The starting design is a 63-residue minibinder with three helices, set against a bacterial TfoX N-terminal domain-containing protein.

Target: MTMSPNFREYLVDQLEPFGPVTAKRMFGGGGLFRDGTMFALIADDVLYLKADEQNQADFEDRGMGPFFYEKKDRKEPVKMSYWEVPPNVLEDPGELCQWAVRAWEAARRSGTGKKNKKKAGAAPGGAQ

Starting design: SLSREERLEEITEREVKITVAAGMSYNDIFYLLLKQLGEEYSDKEIERTLKYYYKKEMKRLNQ

Here is the predicted structure of the unmutated complex.
Amino acid sequence: MTMSPNFREYLVDQLEPFGPVTAKRMFGGGGLFRDGTMFALIADDVLYLKADEQNQADFEDRGMGPFFYEKKDRKEPVKMSYWEVPPNVLEDPGELCQWAVRAWEAARRSGTGKKNKKKAGAAPGGAQ
Amino acid sequence: SLSREERLEEITEREVKITVAAGMSYNDIFYLLLKQLGEEYSDKEIERTLKYYYKKEMKRLNQ
């Protein structure tokens, strides 16, 4: 997985109206953060945004799919909760920022889930 | 130089410290580690190491 410096700088610039975004290297690629919440994954210079039941249809309606992992001995790829941004959205800062807001909200909901009690650290063992 | 086991622990701890504080789910962290390390380490090795450092980091953040 990779995140080039030019792609990182491009994304941070595009997302300026969304708010102050921090990019961090992780897993060889990158993550984008706002107010300590990770709302995006970058792998091989492709941007993926956090999605859940409330914003996933935005991606499906554009023919986009989740980031996935495939290994030899697996019957099917493992699909993650980060979905590829359509090119026409990526190129339009106004659209990209609107999608980023929904992704950030989805990331926040993930911390509170439908059943999680809001205890600090409410994710461990019970993660799904 | 780090042993094979020490390298797995160093990478896992580093990535966990970034991602747990940011609210990434355990399963997403596990799958990204598998993509990064799965050619060199078994699923069991990665999962065992992740479980340790994930729990450690969750405890630290709750204090």

The binder's first helix lies along target Met26, Phe27, Phe33 and Met38. Its second helix also meets target Phe27, then reaches across to target Lys50, Tyr69 and Met80, while the third contributes a salt bridge from Asp43 to target Lys71. All structures and binding changes here are computed predictions rather than observations. Residues belong to the binder unless marked as the target's.

Q: Leu34, in helix 2, rests against target Tyr69. Does L34D bring about stronger binding than that of the starting design?

A: Yes, stronger binding is predicted, and this becomes the running best. Asp34 keeps the contact, hydrogen-bonds to target Tyr69 and forms a salt bridge with target Lys71. A carboxylate suits these neighbours, which probably outweighs the loss of Asp28's hydrogen bond to target Ser81.

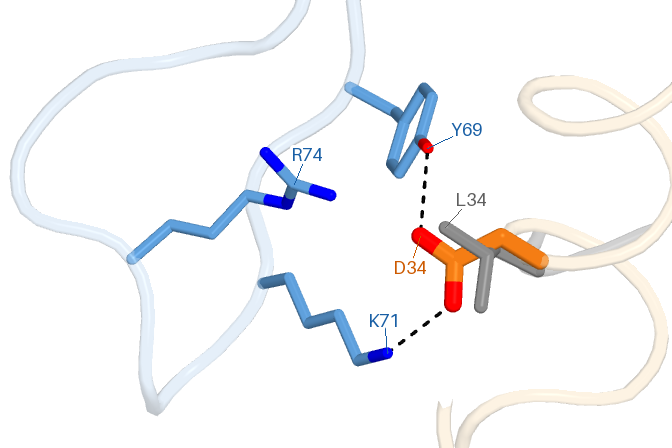
L34D, with the old side chain in gray, the new one in orange, and target Tyr69, Lys71 and Arg74 in blue. These views use one predicted model apiece and draw its polar contacts as dashes; a bond that most other predictions lack is treated as absent in the text.

Q: Next door, Leu33 leans on target Phe27. Is L33I harmful or helpful to the complex?

A: Very harmful in the model, so leucine stays. Ile33 still touches target Phe27 and Asp28 regains its hydrogen bond, but Ile29 loses contact with that ring. Isoleucine branches close to the backbone, which may disturb how the helix sits.

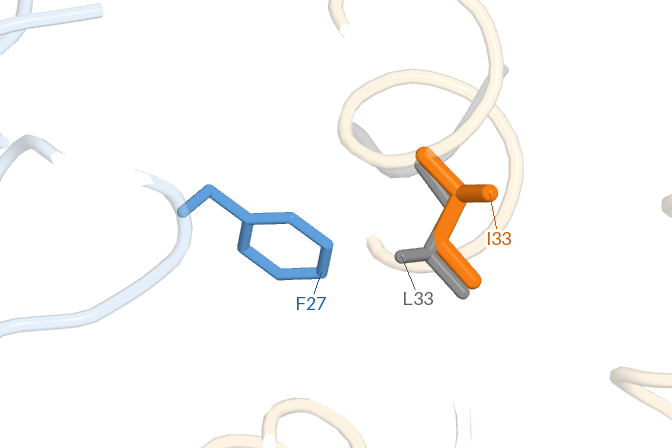
L33I beside target Phe27.

Q: Glu15, in helix 1, touches target Met26 and Phe27 and hydrogen-bonds to the latter's backbone. Does E15N favour binding or disfavour it?

A: It favours predicted binding and is carried forward. Asn15 gives up target Met26 but keeps both interactions with target Phe27. A short, neutral amide may suit this greasy loop better than a charge does.

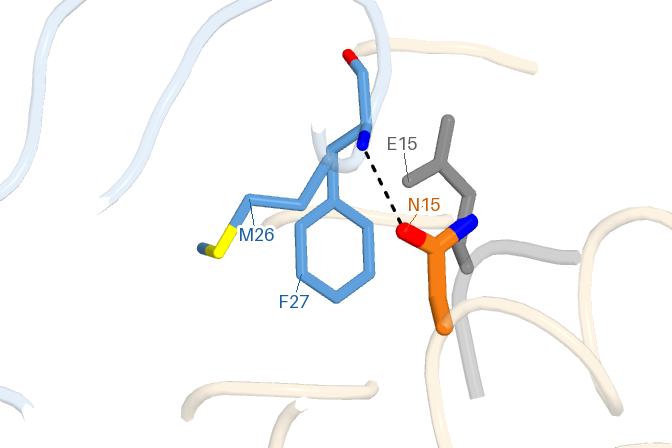
E15N with target Met26 and Phe27.

Q: Glu57, in helix 3, has no lasting contact with the target. True or false: E57Y makes this a weaker binder.

A: True, it is predicted to be weaker, and the replacement is dropped. Tyr57 makes no lasting contact either, yet Ala22 loses its packing and backbone hydrogen bond with target Met38, and Met24 leaves target Phe27. The contacts don't explain this distant effect.

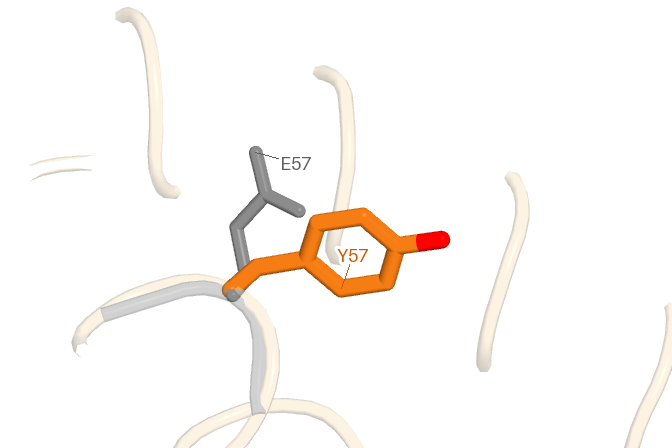
E57Y, with no target residue near enough to draw.

Q: Thr19, in helix 1, sits against target Met26 and Phe27. Does T19G give stronger binding than that of the running best?

A: No, modelled binding weakens, so threonine stays. Gly19 loses both contacts, and others go too, including the backbone bond to target Met38. Glycine probably leaves a gap and loosens the helix.

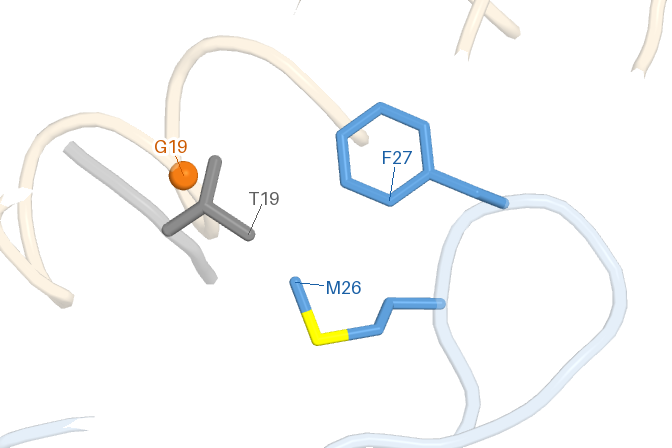
T19G next to target Met26 and Phe27.

Q: Ala21 in helix 1 grazes target Gly36, Gly23 in the following loop has no regular partner, and Leu33 touches target Phe27. Is A21L+G23S+L33P harmful or helpful?

A: Very harmful, by prediction, and it is discarded. No reliable bound arrangement emerges. Proline within helix 2 is a plausible cause, since it cannot donate a backbone hydrogen bond, but this step doesn't separate the replacements.

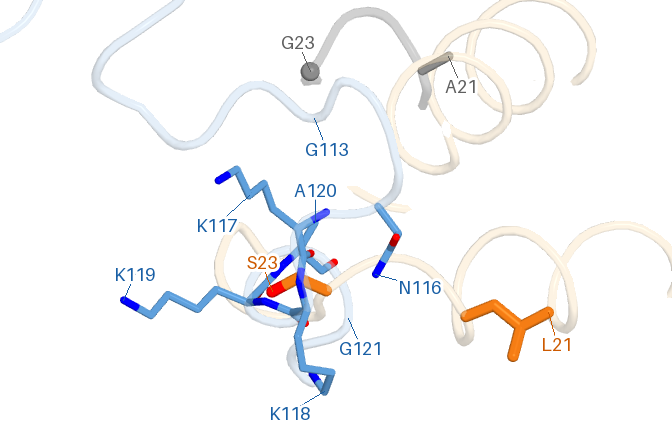
A21L+G23S laid onto the earlier design's pose, near target Gly113 and Asn116 through Gly121.

Q: Ile18 in helix 1 contacts target Lys24 and Phe33, while Met58 in helix 3 and the terminal Gln63 have no steady partners. Does I18W+M58Y+Q63Y favour binding or disfavour it?

A: It strongly disfavours computed binding and is set aside. Trp18 trades target Phe33 for target Met26, Tyr58 brushes target Lys114 through Asn116, and Tyr63 stays free. The binder shifts and loses its backbone bond to target Met38. Tryptophan's bulk may be responsible, though it isn't tested alone.

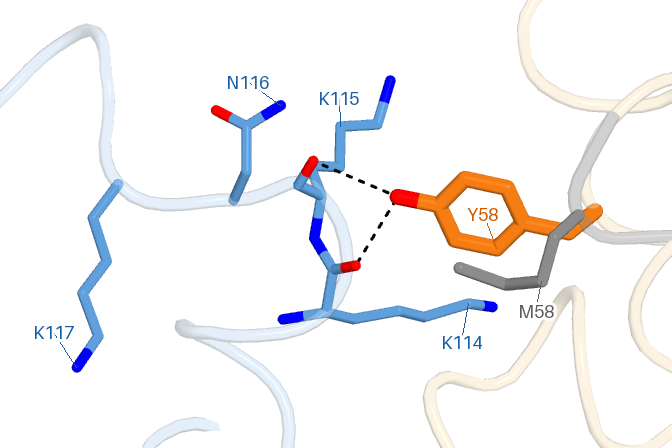
M58Y near target Lys114, Lys115, Asn116 and Lys117.

Q: Tyr26 in helix 2 just reaches target Pro124, while Gly23 and helix 3's Asn62 hold no target contact. True or false: G23L+Y26M+N62D weakens binding.

A: True, predicted binding is far weaker, and the running best stands. The model cannot place this variant with confidence. Glycine allows turns that leucine resists, so the loop may be strained, but the other replacements could contribute.

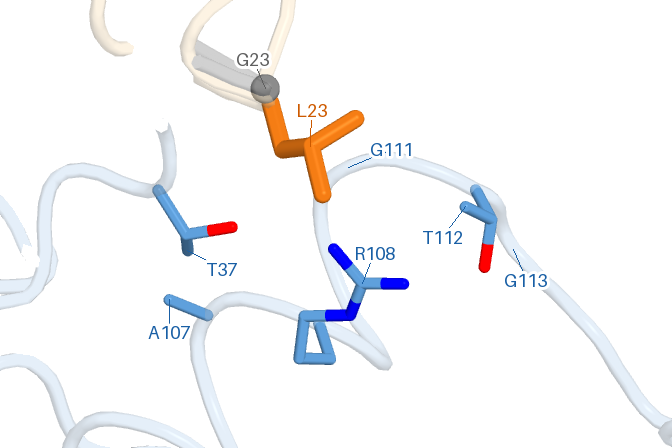
G23L among target Thr37, Ala107, Arg108 and Gly111 through Gly113.

Q: Ala22 in helix 1 touches target Phe33 and Met38. In helix 2, Asp28 meets target Met80, and Lys35 meets target Met1 and Tyr69. Does A22G+D28E+K35L bring about stronger binding?

A: Yes, stronger binding is expected, and all three join the running best. Gly22 sheds its packing but keeps the backbone bond to target Met38. Glu28 adds a salt bridge to target Lys50 and hydrogen bonds to target Ser81, while Leu35 adds target Phe67. Met24 and Ile29 ease away from target Phe27. Glutamate's longer reach and leucine's fit among nonpolar neighbours are both plausible gains, but the credit belongs to the set.

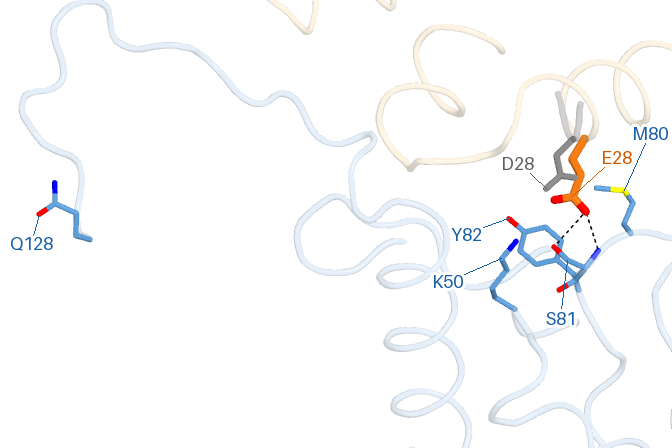
D28E with target Lys50, Met80, Ser81 and Tyr82.

Q: Glu28 now holds target Lys50, Met80 and Ser81, Ile29 skims target Phe27, and Asp34 engages target Tyr69 and Lys71. Is E28L+I29A+D34P, all in helix 2, harmful or helpful?

A: The prediction is severely harmful, so none is kept. No dependable complex appears. Removing both salt-bridging carboxylates while putting proline into a helix offers several likely reasons at once.

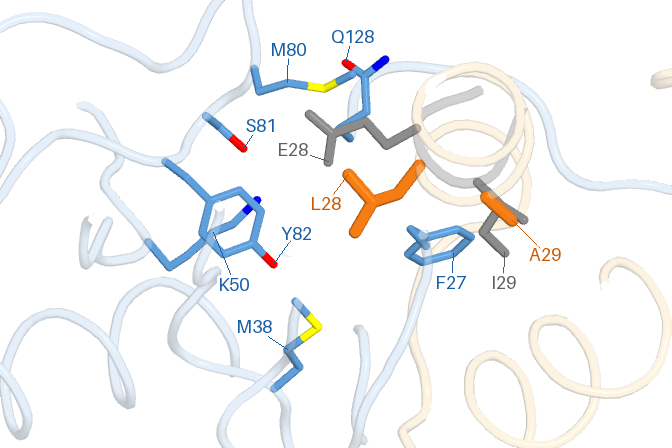
E28L+I29A with target Phe27, Met38, Lys50, Met80, Ser81 and Tyr82.

Q: Leu35 nestles against target Met1, Phe67 and Tyr69. Does L35D favour binding or disfavour it?

A: It disfavours binding in the model, and leucine remains. Asp35 keeps only target Tyr69, and Tyr31 loses target Met80. Aspartate helps at position 34, where it finds a lysine, but here it is probably too short and polar for a hydrophobic patch.

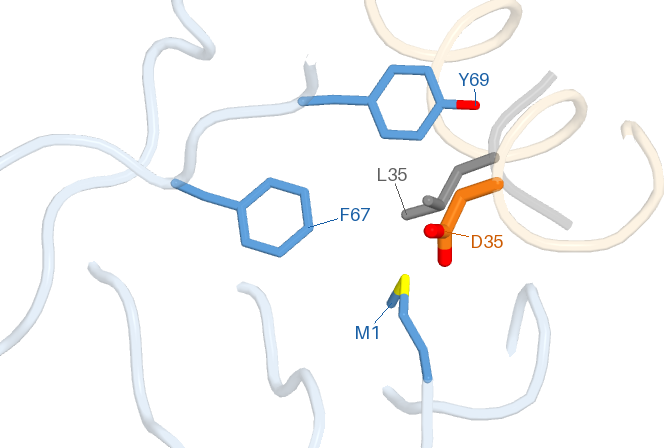
L35D facing target Met1, Phe67 and Tyr69.

Q: Leu61, in helix 3, makes no persistent target contact. True or false: L61H makes this a weaker binder.

A: False; predicted binding barely shifts, and the running best is unchanged. His61 finds no steady partner either, which probably explains the indifference.

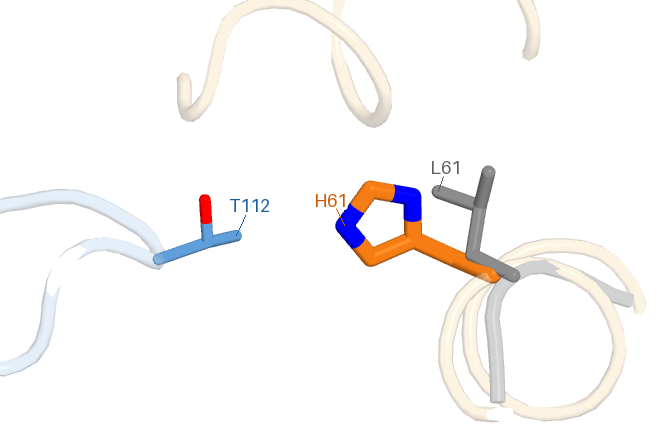
L61H near target Thr112.

Q: Gly22 bonds to the backbone of target Met38, Leu32 in helix 2 sits among target Met1, Phe27, Leu41 and Met80, and Asn62 grazes target Lys118. Does G22L+L32W+N62T strengthen binding?

A: No, computed binding weakens sharply, and the set is dropped. The binder has no convincing placement. Tryptophan may overfill the hollow that leucine occupies, or Leu22 may crowd the backbone contact.

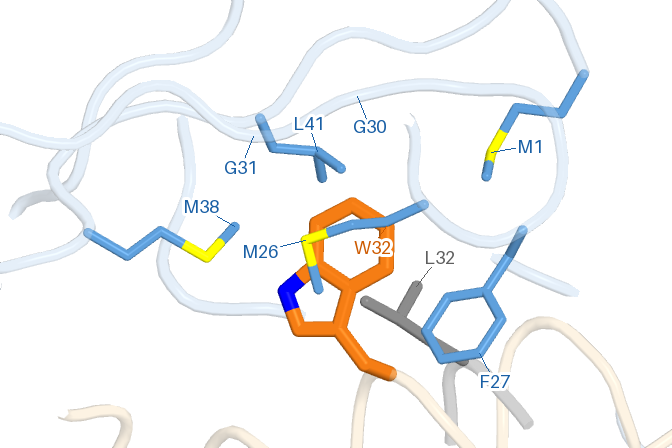
L32W amid target Met1, Met26, Phe27, Met38 and Leu41.

Q: Gly22 meets the target through that backbone hydrogen bond alone. Is G22P harmful or helpful?

A: Harmful, the model says, so glycine stays. Pro22 touches target Phe33, Thr37 and Met38, but the backbone bond goes, the binder shifts, and Glu28 loses its salt bridge. The new contacts, including a hydrogen bond from Arg14 to target Arg25, apparently cannot compensate.

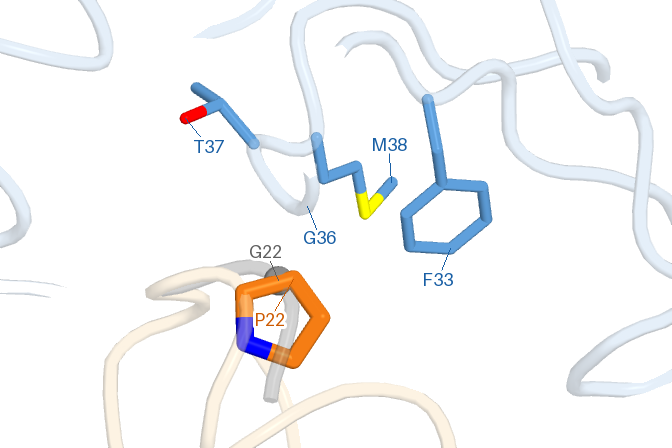
G22P beside target Phe33, Gly36, Thr37 and Met38.

Q: Ile29 only brushes target Phe27. Does I29R favour binding or disfavour it?

A: It heavily disfavours predicted binding and is not kept. Arg29 finds no stable partner, the binder moves, and Gly22 loses its bond to target Met38. Isoleucine may support the binder's own packing in a way a long, charged side chain cannot.

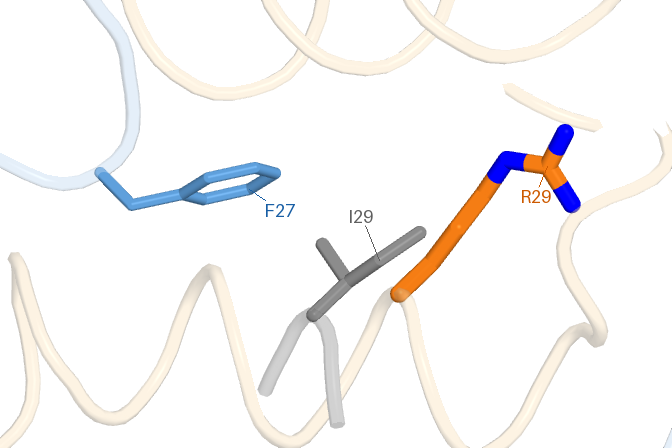
I29R near target Phe27.

Q: Met24, in the loop, lies against target Met38 and Tyr82, Ile29 skims target Phe27, and Leu32 fills its hydrophobic hollow. True or false: M24I+I29W+L32P weakens binding.

A: True, expected binding is much weaker, and the running best stands. No trustworthy arrangement is found. Proline could both bend helix 2 and empty the hollow, although its effect isn't isolated.

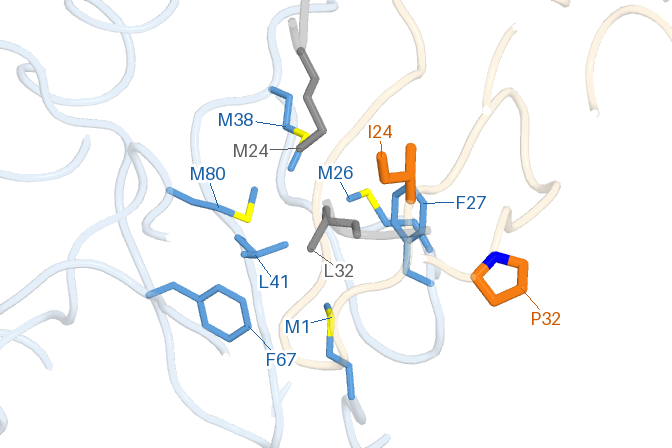
M24I+L32P laid onto the earlier design's pose, with target Met1, Phe27, Met38, Leu41 and Met80.

Q: Gln36, in helix 2, rests on target Phe27. Does Q36V bring about stronger binding than that of the running best?

A: No; modelled binding roughly matches it, and glutamine stays. Val36 keeps the contact, while the binder shifts, Glu28 loses its salt bridge and Leu35 leaves target Met1. The contacts don't explain why these losses cost so little.

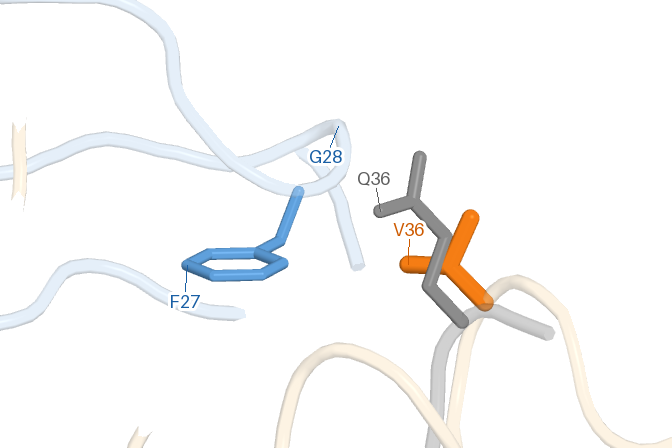
Q36V beside target Phe27 and Gly28.

The best design overall carries E15N+A22G+D28E+L34D+K35L. It is predicted to bind far better than the start, with a confidently modelled interface.

Final design: SLSREERLEEITERNVKITVAGGMSYNEIFYLLDLQLGEEYSDKEIERTLKYYYKKEMKRLNQ

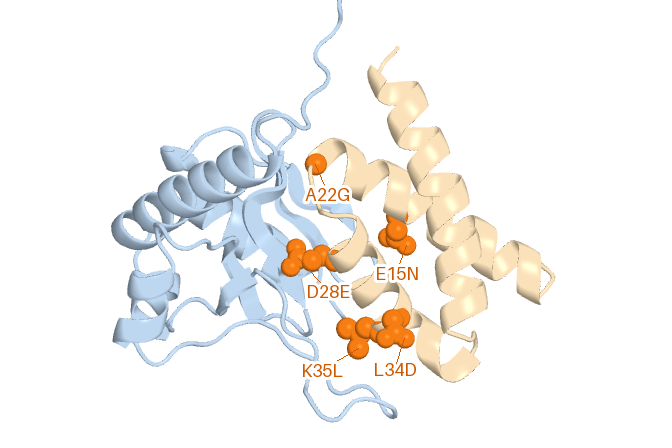
The final complex, with the target in pale blue, the binder in pale orange and the changed side chains as orange spheres.

So what does this target want? The predictions favour a hydrophobic centre around target Phe27, with Thr19, Leu32 and Leu33 against the ring and Ile29 nearby. Ile18 and Met24 extend that surface over target Phe33, Met38 and Tyr82, and a nonpolar side chain at 35 suits target Phe67 and Tyr69.

Around this centre, they favour well-placed polar groups: a neutral amide at 15 for the backbone of target Phe27, and a carboxylate at 34 for target Tyr69 and Lys71. Glutamate at 28 reaches target Lys50 and Ser81, and a small residue at 22 allows the backbone bond to target Met38, though Glu28, Gly22 and Leu35 show their gain only as a group.

The predictions argue against charge at 29, aspartate at 35, glycine at 19, isoleucine at 33 and proline in the interface helices. Tryptophan at 18 or 32 is suspect too, on the weaker evidence of combined replacements. Above all, they favour keeping the backbone bond to target Met38, whose loss accompanies several setbacks, even one that starts away from the interface.